# Mutating a nanobody against a TetR/AcrR family regulator

The starting design is a nanobody that rests its first binding loop, CDR1, against a mostly helical surface of a TetR/AcrR family transcriptional regulator from Actinomycetes.

Target sequence: MAGGRPRAFDSDEALDRALEMFWRQGYEGTGIADLAKAMGINPPSLYNAFGNKQVLFQKVLDHYADGPARYIREAFEQPTARAAIEQLLHGAADATTHPDHPRGCLTVQGGLACAPASAGARDELATRRAAGETALRARLEQARVEGELPDDADPDGLARYFSTIYQGLAVQAAGGASREQLHKVVDFAMCVWPSQTSI

Starting nanobody: QVQLVESGGGLVQPGGSLRLSCAASGFLLKFYIMNWVRQPPGKGLEWVSGIDDGGDRKTYADSVEGRFTIIRDNDKKMVYLQMTSLKTEDTAVYYCARYVNRLNLENLKHEGQGTQVTVSS

The predicted pose of the binder on its target:
């Protein structure tokens, strides 16, 4: 009855099953009945725990960030911004083409356009994508302060650029691009990194 | 109900080999980076090896590089550690773990009971 339901949603396996569905089909493409079945609970239990699909989706997004997308946080542990961004983008090429995962990235594949009833999920995804760009900008500002980037570098522009590349890797992967093709895109993207001769 | 069940340890002579297994349940292994850590007698936890969720990127502590190989089988929900050229300093309880913060191992919550490896002549 009600006593087992929080345990079912706190179960990593139930959240992993929901994650896989949202990642393959997007927010709007994933119905409550199919979610409940994949998670091993009935729809009334899902509603009783969360009240709606959007709250479940928020938990799934956190689960994604701590699991398949953990490489993002780990990339920021690199000692230089150049190394962090290089590891982030090559990691994305791997993660978005992983043979055992849905292709692409949940924050992109989850939804870009939607019916009005799903606007909350779209806005949540946009907020998470924007947070990623903000983290890149902060790291690049730190790099400028530390002297890794020249004083006249443009951290805002670079953050926007690398965020665009990251999200484009996810789109390309979903469209069938190979891992090797995406690593080549990253190599090209890193060519914008300011050279020492420009200083 | 995350469970990690380690096995395959035992007593072995220096220079010997062992293959440790980690059976995972309660989560979809394919979504997780996996690690081996060990606890030598009277010492804290020591990171040994890691493998990304696809098996493409493998990392090793300097002390085991070239001697140990980490392997995963996502379909069978198994992680392995193939150990060769074992030394007495490899004696430890070995644990598999999902996420490991290598900068703060003392706060690692291992989810299994571990498997004892003893290297002794």
């Amino acid at each position: 009855m009600a006593g087992g339901r929080p345990r079912a949603f706190d179960s990593d396996e139930a959240l992993d099953r929901a994650l896989e569905m949202f990642w393959r089909q997007g927010y709007e493409g994933t119905g409550i009945a199919d979610l409940a079945k994949a998670m091993g609970i009935n729809p009334p239990s899902l509603y009783n725990a969360f009240g709606n699909k959007q709250v479940l989706f928020q938990k799934v997004l956190d689960h994604y960030a701590d699991g398949p997308a953990r490489y993002i946080r780990e990339a920021f542990e690199q000692p230089t911004a150049r190394a962090a961004i290089e590891q982030l983008l090559h990691g994305a090429a791997d993660a978005t083409t992983h043979p055992d995962h849905p292709r692409g990235c949940l924050t992109v594949q989850g939804g870009l356009a939607c019916a009005p009833a799903s606007a909350g999920a779209r806005d949540e995804l946009a907020t998470r994508r924007a947070a990623g760009e903000t983290a890149l900008r902060a790291r690049l500002e730190q790099a400028r302060v530390e002297g890794e980037l020249p004083d006249d570098a443009d951290p805002d522009g670079l953050a926007r650029y690398f965020s665009t590349i990251y999200q484009g890797l996810a789109v390309q992967a979903a469209g069938g691009a190979s891992r090797e093709q995406l690593h080549k895109v990253v190599d090209f993207a890193m060519c914008v990194w300011p050279s020492q001769t420009s200083i | 109900q995350v469970q990690l069940v380690e096995s395959g340890g035992g007593l072995v002579q220096p220079g010997g080999s062992l293959r440790l297994s980690c059976a995972a349940s309660g989560f979809l292994l394919k979504f997780y980076i996996m690690n081996w850590v060990r606890q030598p007698p009277g010492k804290g936890l020591e990171w040994v090896s890691g493998i990304d969720d696809g098996g493409d990127r493998k990392t090793y502590a300097d002390s085991v590089e070239g001697r140990f190989t980490i392997i995963r089988d996502n379909d069978k929900k198994m992680v392995y550690l193939q150990m060769t050229s074992l030394k007495t300093e490899d004696t430890a309880v070995y644990y598999c773990a999902r996420y490991v913060n290598r900068l703060n191992l003392e706060n690692l919550k291992h989810e299994g009971q571990g498997t004892q490896v003893t290297v002794s002549s």

All structures and outcomes here are computed rather than measured, so real binding may differ. Numbering runs sequentially along each chain, not by an antibody scheme.

The binder's Leu28, Phe31 and Tyr32 gather around the target's Asp16. Nearby, binder Lys30 and Arg98 form salt bridges with target Glu20 and Asp12, respectively. Each step makes one mutation in the parent, meaning the best nanobody so far, and is judged against it.

1. What does F31L do? The binder's Phe31 lies against Asp16, Leu19, Glu20, Trp23, Pro68 and His101 of the target. With leucine there, the design ranks far worse, and no reliable bound arrangement emerges. Leucine is still hydrophobic, but it is smaller and lacks the flat ring that may be needed to reach all these neighbors.

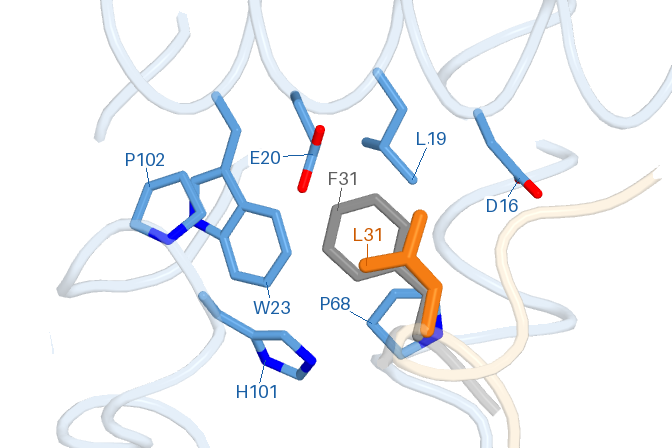
F31L, with the old side chain in gray, the new one in orange and target residues, including Leu19, Trp23 and Pro68, in blue. Here and below, any dashes link polar atoms that lie close in one sampled model; a bond that most other predictions lack is treated as absent in the text.

2. How does Y32K fare? Binder Tyr32 rests on target Asp16 and hydrogen-bonds to both it and His63. The mutation is predicted to destabilize the complex severely. The nanobody can no longer be placed with confidence. Lysine might seem a natural partner for aspartate, but its charge apparently cannot replace the ring and hydroxyl.

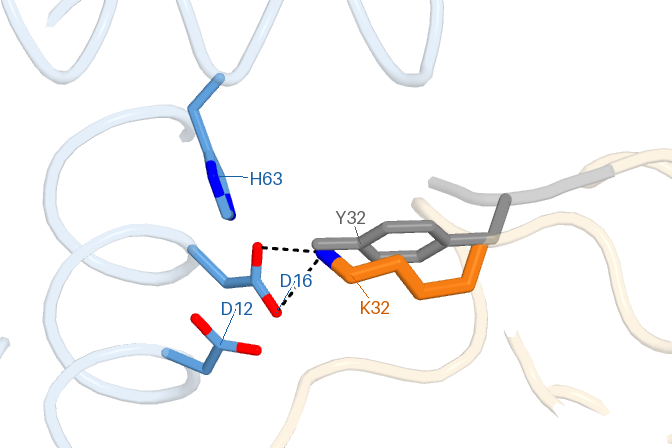
Y32K beside target Asp12, Asp16 and His63.

3. What follows from L28Y? The binder's Leu28 fits against target Asp16 and Arg17, and its backbone hydrogen-bonds to Asp16. The variant underperforms in silico by a wide margin. Its placement is too uncertain to read contacts from, though tyrosine may simply be too long to lie this close to the helix.

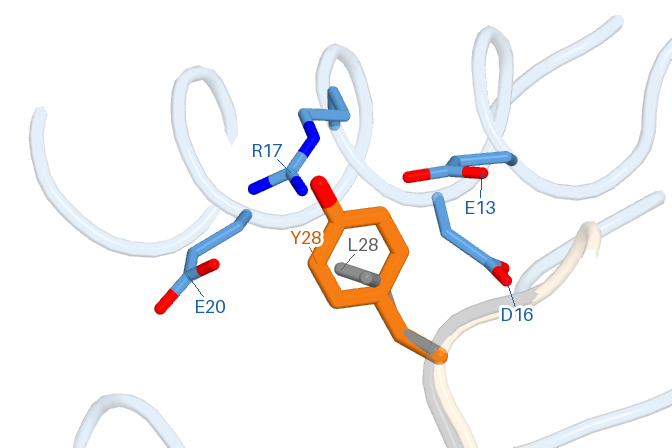
L28Y with target Glu13, Asp16, Arg17 and Glu20.

4. What about a larger ring, through F31W? The parent's Phe31 occupies the patch lined by target Leu19, Trp23 and Pro68. Predicted binding is greatly reduced, and no dependable pose is found. Aromatic character alone seems insufficient, perhaps because the double ring does not fit the space.

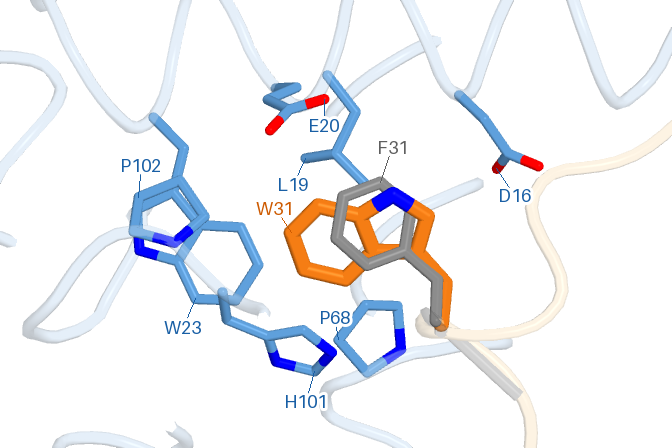
F31W among target residues including Leu19, Trp23, Pro68 and His101.

5. Does Y99I make a difference? Binder Tyr99, at the base of CDR3, has no lasting contact with the target. The variant ranks about the same, so the parent is kept. Isoleucine makes no consistent contact either, which probably explains why the swap matters so little.

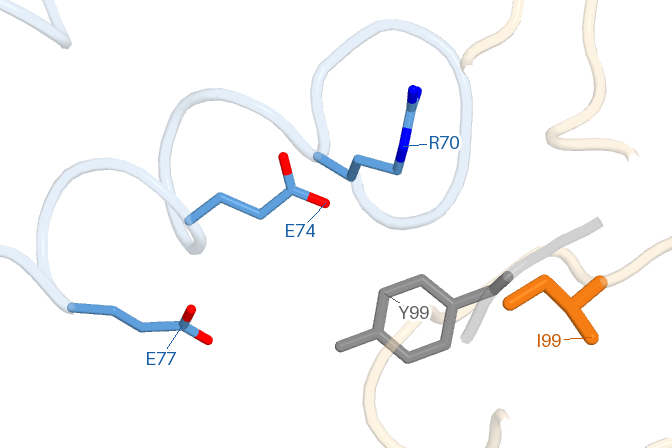
Y99I with target Arg70, Glu74 and Glu77.

6. How does a flexible side chain compare, in F31M? The mutation replaces the binder ring that touches target Leu19, Trp23 and His101. The result is far inferior by the score, with no trustworthy placement on the target. Methionine can adapt its shape, but presumably cannot supply the broad, rigid face of phenylalanine.

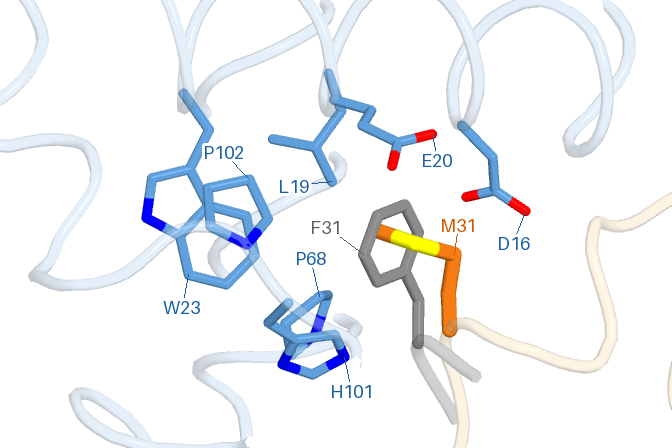
F31M with target residues including Leu19, Glu20, Trp23 and His101.

7. What happens when G55T adds a side chain in CDR2? Binder Gly55 makes no regular contact with the target. This design ranks better and becomes the parent. Thr55 settles against target Tyr71, Gly91 and Asp94, so the gain probably comes from new packing on a second helical patch. Having no side chain, Gly91 may leave room for threonine's short branch.

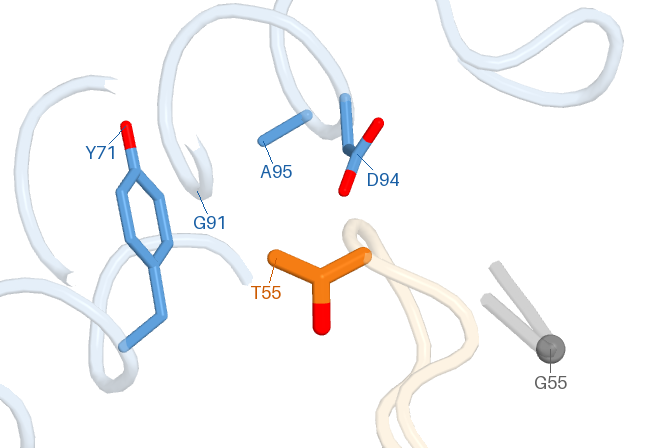
G55T with target Tyr71, Gly91, Asp94 and Ala95.

8. What is the effect of F27V? The binder's Phe27 only grazes target Asp12, Glu13 and Asp16. Predicted binding is sharply reduced. Valine brushes the same residues, so the contacts do not explain the result. One possibility is that the ring supports CDR1 from within and holds its neighbors in position.

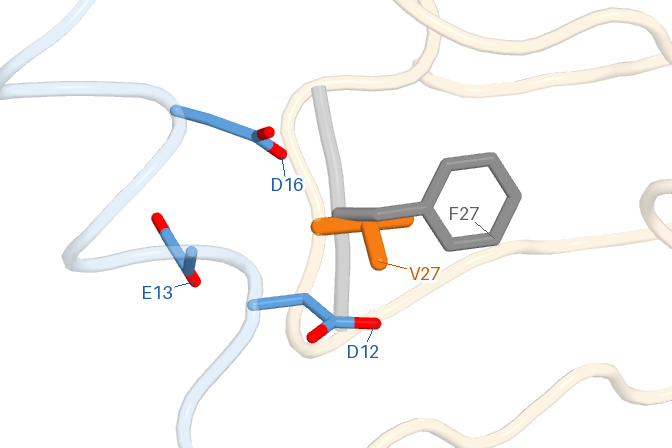
F27V beside target Asp12, Glu13 and Asp16.

9. Where does T55N lead? The parent's Thr55 sits against target Tyr71, Gly91 and Asp94. Asparagine ranks worse, and threonine stays. Asn55 leaves that patch and only skims target His98, while binder Asp53 gains a salt bridge with target Arg70. The new ion pair apparently does not make up for the packing lost with the more polar side chain.

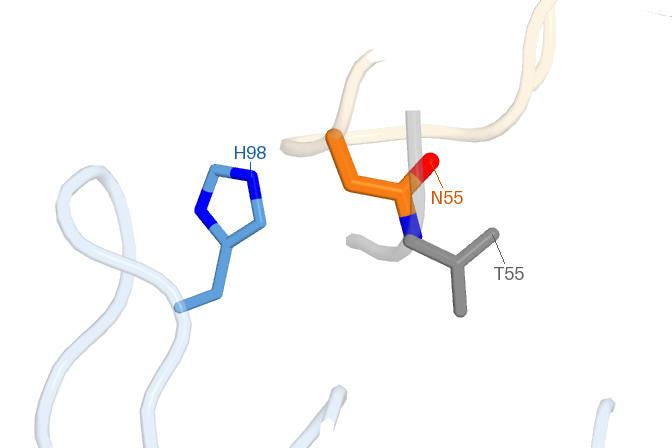
T55N with target His98.

10. How does F31M behave with Thr55 in place? Binder Phe31 still rests among target Leu19, Trp23, Pro68 and their neighbors. The variant falls far below the parent in silico and again has no well-defined pose. The added CDR2 contact does not seem to compensate for losing the ring.

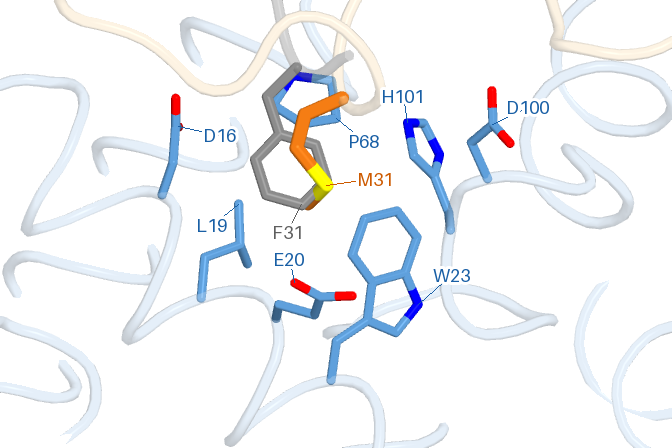
F31M with target residues including Leu19, Trp23, Asp100 and His101.

11. What comes of a branched side chain, in F31I? The binder ring being replaced reaches from target Asp16 and Trp23 across to Pro68 and His101. Isoleucine is predicted to destabilize the complex strongly, and its contacts cannot be assigned reliably. Taken with leucine, methionine and tryptophan, this suggests that the site selects for phenylalanine's shape beyond mere hydrophobicity.

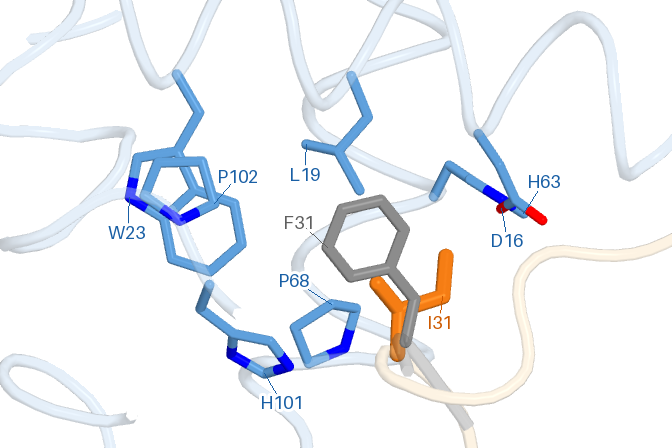
F31I with target residues including Leu19, Trp23, His63 and Pro68.

12. What does G54H change? Binder Gly54 lies in faint contact with target Asp94, Ala95, His98, His101 and Arg179. Predicted binding is essentially unchanged, and the mutation is not kept. His54 leans on target Tyr71 and Ala95, but binder Thr55 loses its hold on Tyr71 and Gly91. The two neighbors seem to trade contacts on the same patch.

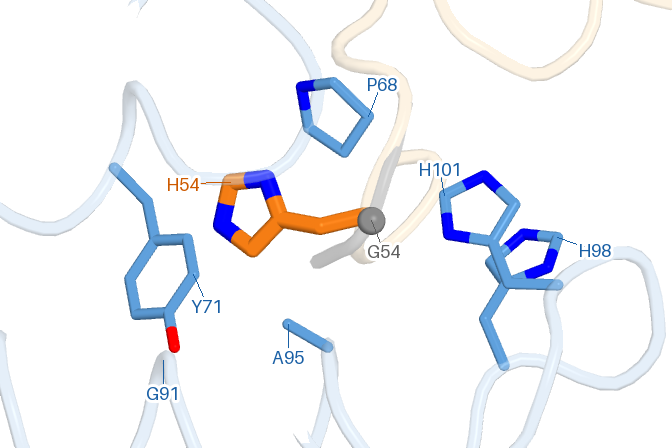
G54H with target residues including Tyr71, Gly91 and Ala95.

13. How does the design respond to I33H? The binder's Ile33 rests against target Arg70. The histidine variant ranks far worse and yields no convincing bound structure. A rigid, mostly uncharged polar ring may fit poorly where isoleucine lay along the arginine.

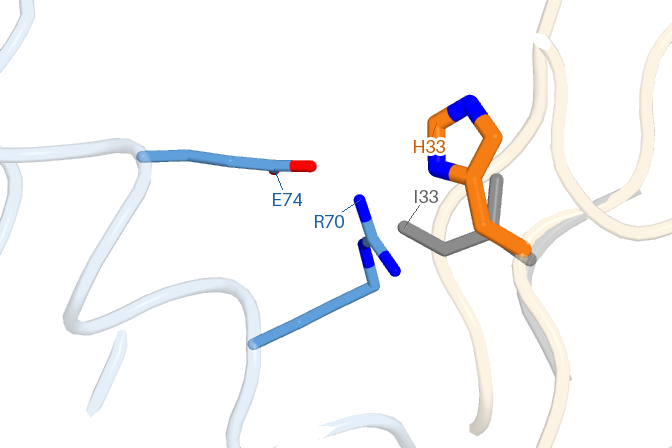
I33H beside target Arg70 and Glu74.

14. What does I33K do at the same position? It also replaces the binder isoleucine that touches target Arg70. The variant outperforms the parent in silico, so Lys33 is carried forward with Thr55. The lysine makes only light contact with target Glu74. Attraction between their opposite charges is a plausible reason, and a flexible chain may fit where histidine's ring does not, but so slight a contact cannot settle the matter.

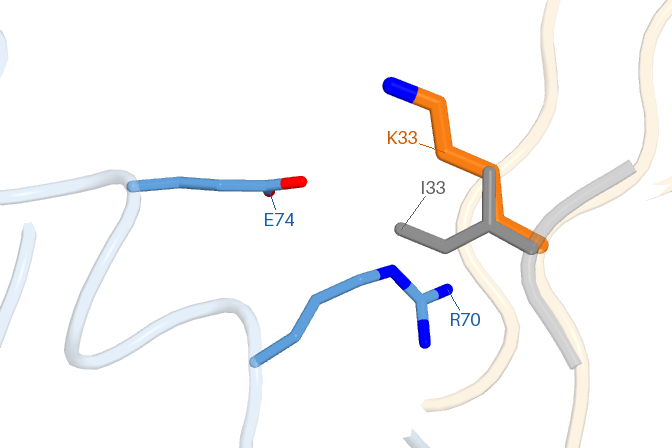
I33K beside target Arg70 and Glu74.

15. What results from removing a charge with D53S? Binder Asp53 lies against target His101. Predicted binding is improved, and the mutation is kept. Ser53 only brushes target Gly67, Pro68, His98 and His101, but contacts shift elsewhere. Binder Gln1 gains a backbone hydrogen bond to target Asp10. Binder Lys30 regains its hydrogen bond to the backbone of target Asp100, presses against His101 and is no longer near the like-charged Arg24. In exchange, binder Phe31 loses contact with target Pro102, and binder Tyr32 loses its hydrogen bond to target His63. A small neutral residue may let the nanobody settle more comfortably on this largely acidic surface.

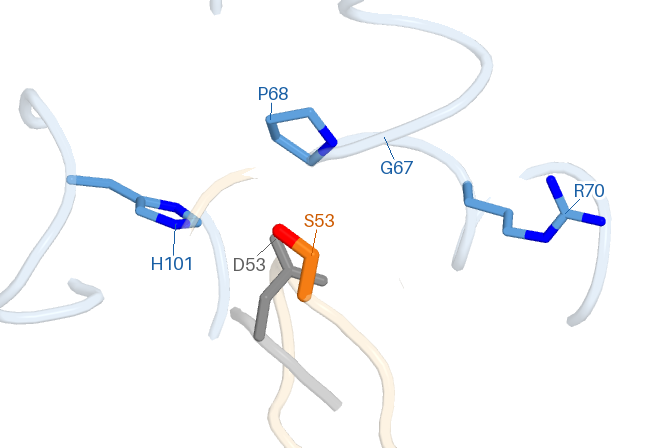
D53S with target Gly67, Pro68, Arg70 and His101.

The best design overall carries G55T, I33K and D53S. It ranks far better than the starting nanobody, and its interface is predicted with confidence.

Final nanobody: QVQLVESGGGLVQPGGSLRLSCAASGFLLKFYKMNWVRQPPGKGLEWVSGIDSGTDRKTYADSVEGRFTIIRDNDKKMVYLQMTSLKTEDTAVYYCARYVNRLNLENLKHEGQGTQVTVSS

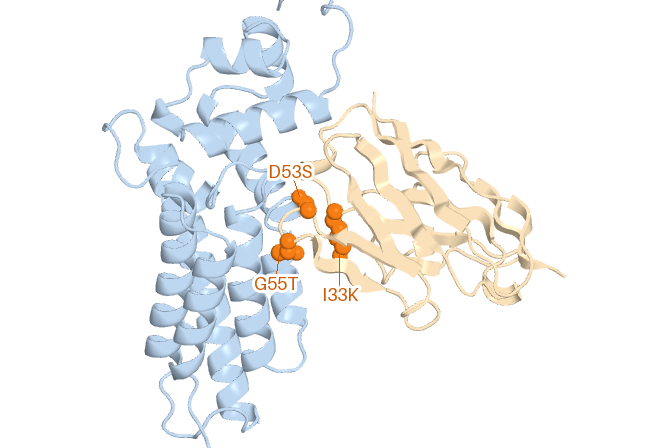
The whole final complex, with the target in pale blue, the binder in pale orange and the side chains changed by I33K, D53S and G55T as orange spheres.

What does this target want from a binder? The predictions favor a closely fitted CDR1, with phenylalanine at binder position 31 against target Leu19, Trp23, Pro68 and His101, and with Leu28 and Tyr32 flanking target Asp16. They also favor keeping the binder's Phe27, although it hardly meets the target.

Around this core, the final model pairs positive binder side chains with the target's acids: Lys30 with Glu20, Arg98 with Asp12, and Lys33 with Glu74. That last pair forms a salt bridge in the final complex, despite the nearby positive charge of target Arg70. Of these three binder positions, only 33 is tested by mutation. In CDR2, the predictions prefer small, neutral serine to aspartate at 53, and compact threonine at 55 to meet target Tyr71, Gly91 and Asp94.

The changes to avoid in the binder, by these predictions, are aliphatic or larger side chains at 31, valine at 27, tyrosine at 28, lysine at 32, histidine at 33 and asparagine at 55. Histidine at 54 and isoleucine at 99 bring no expected benefit, and any new contact is best weighed against the contacts it displaces.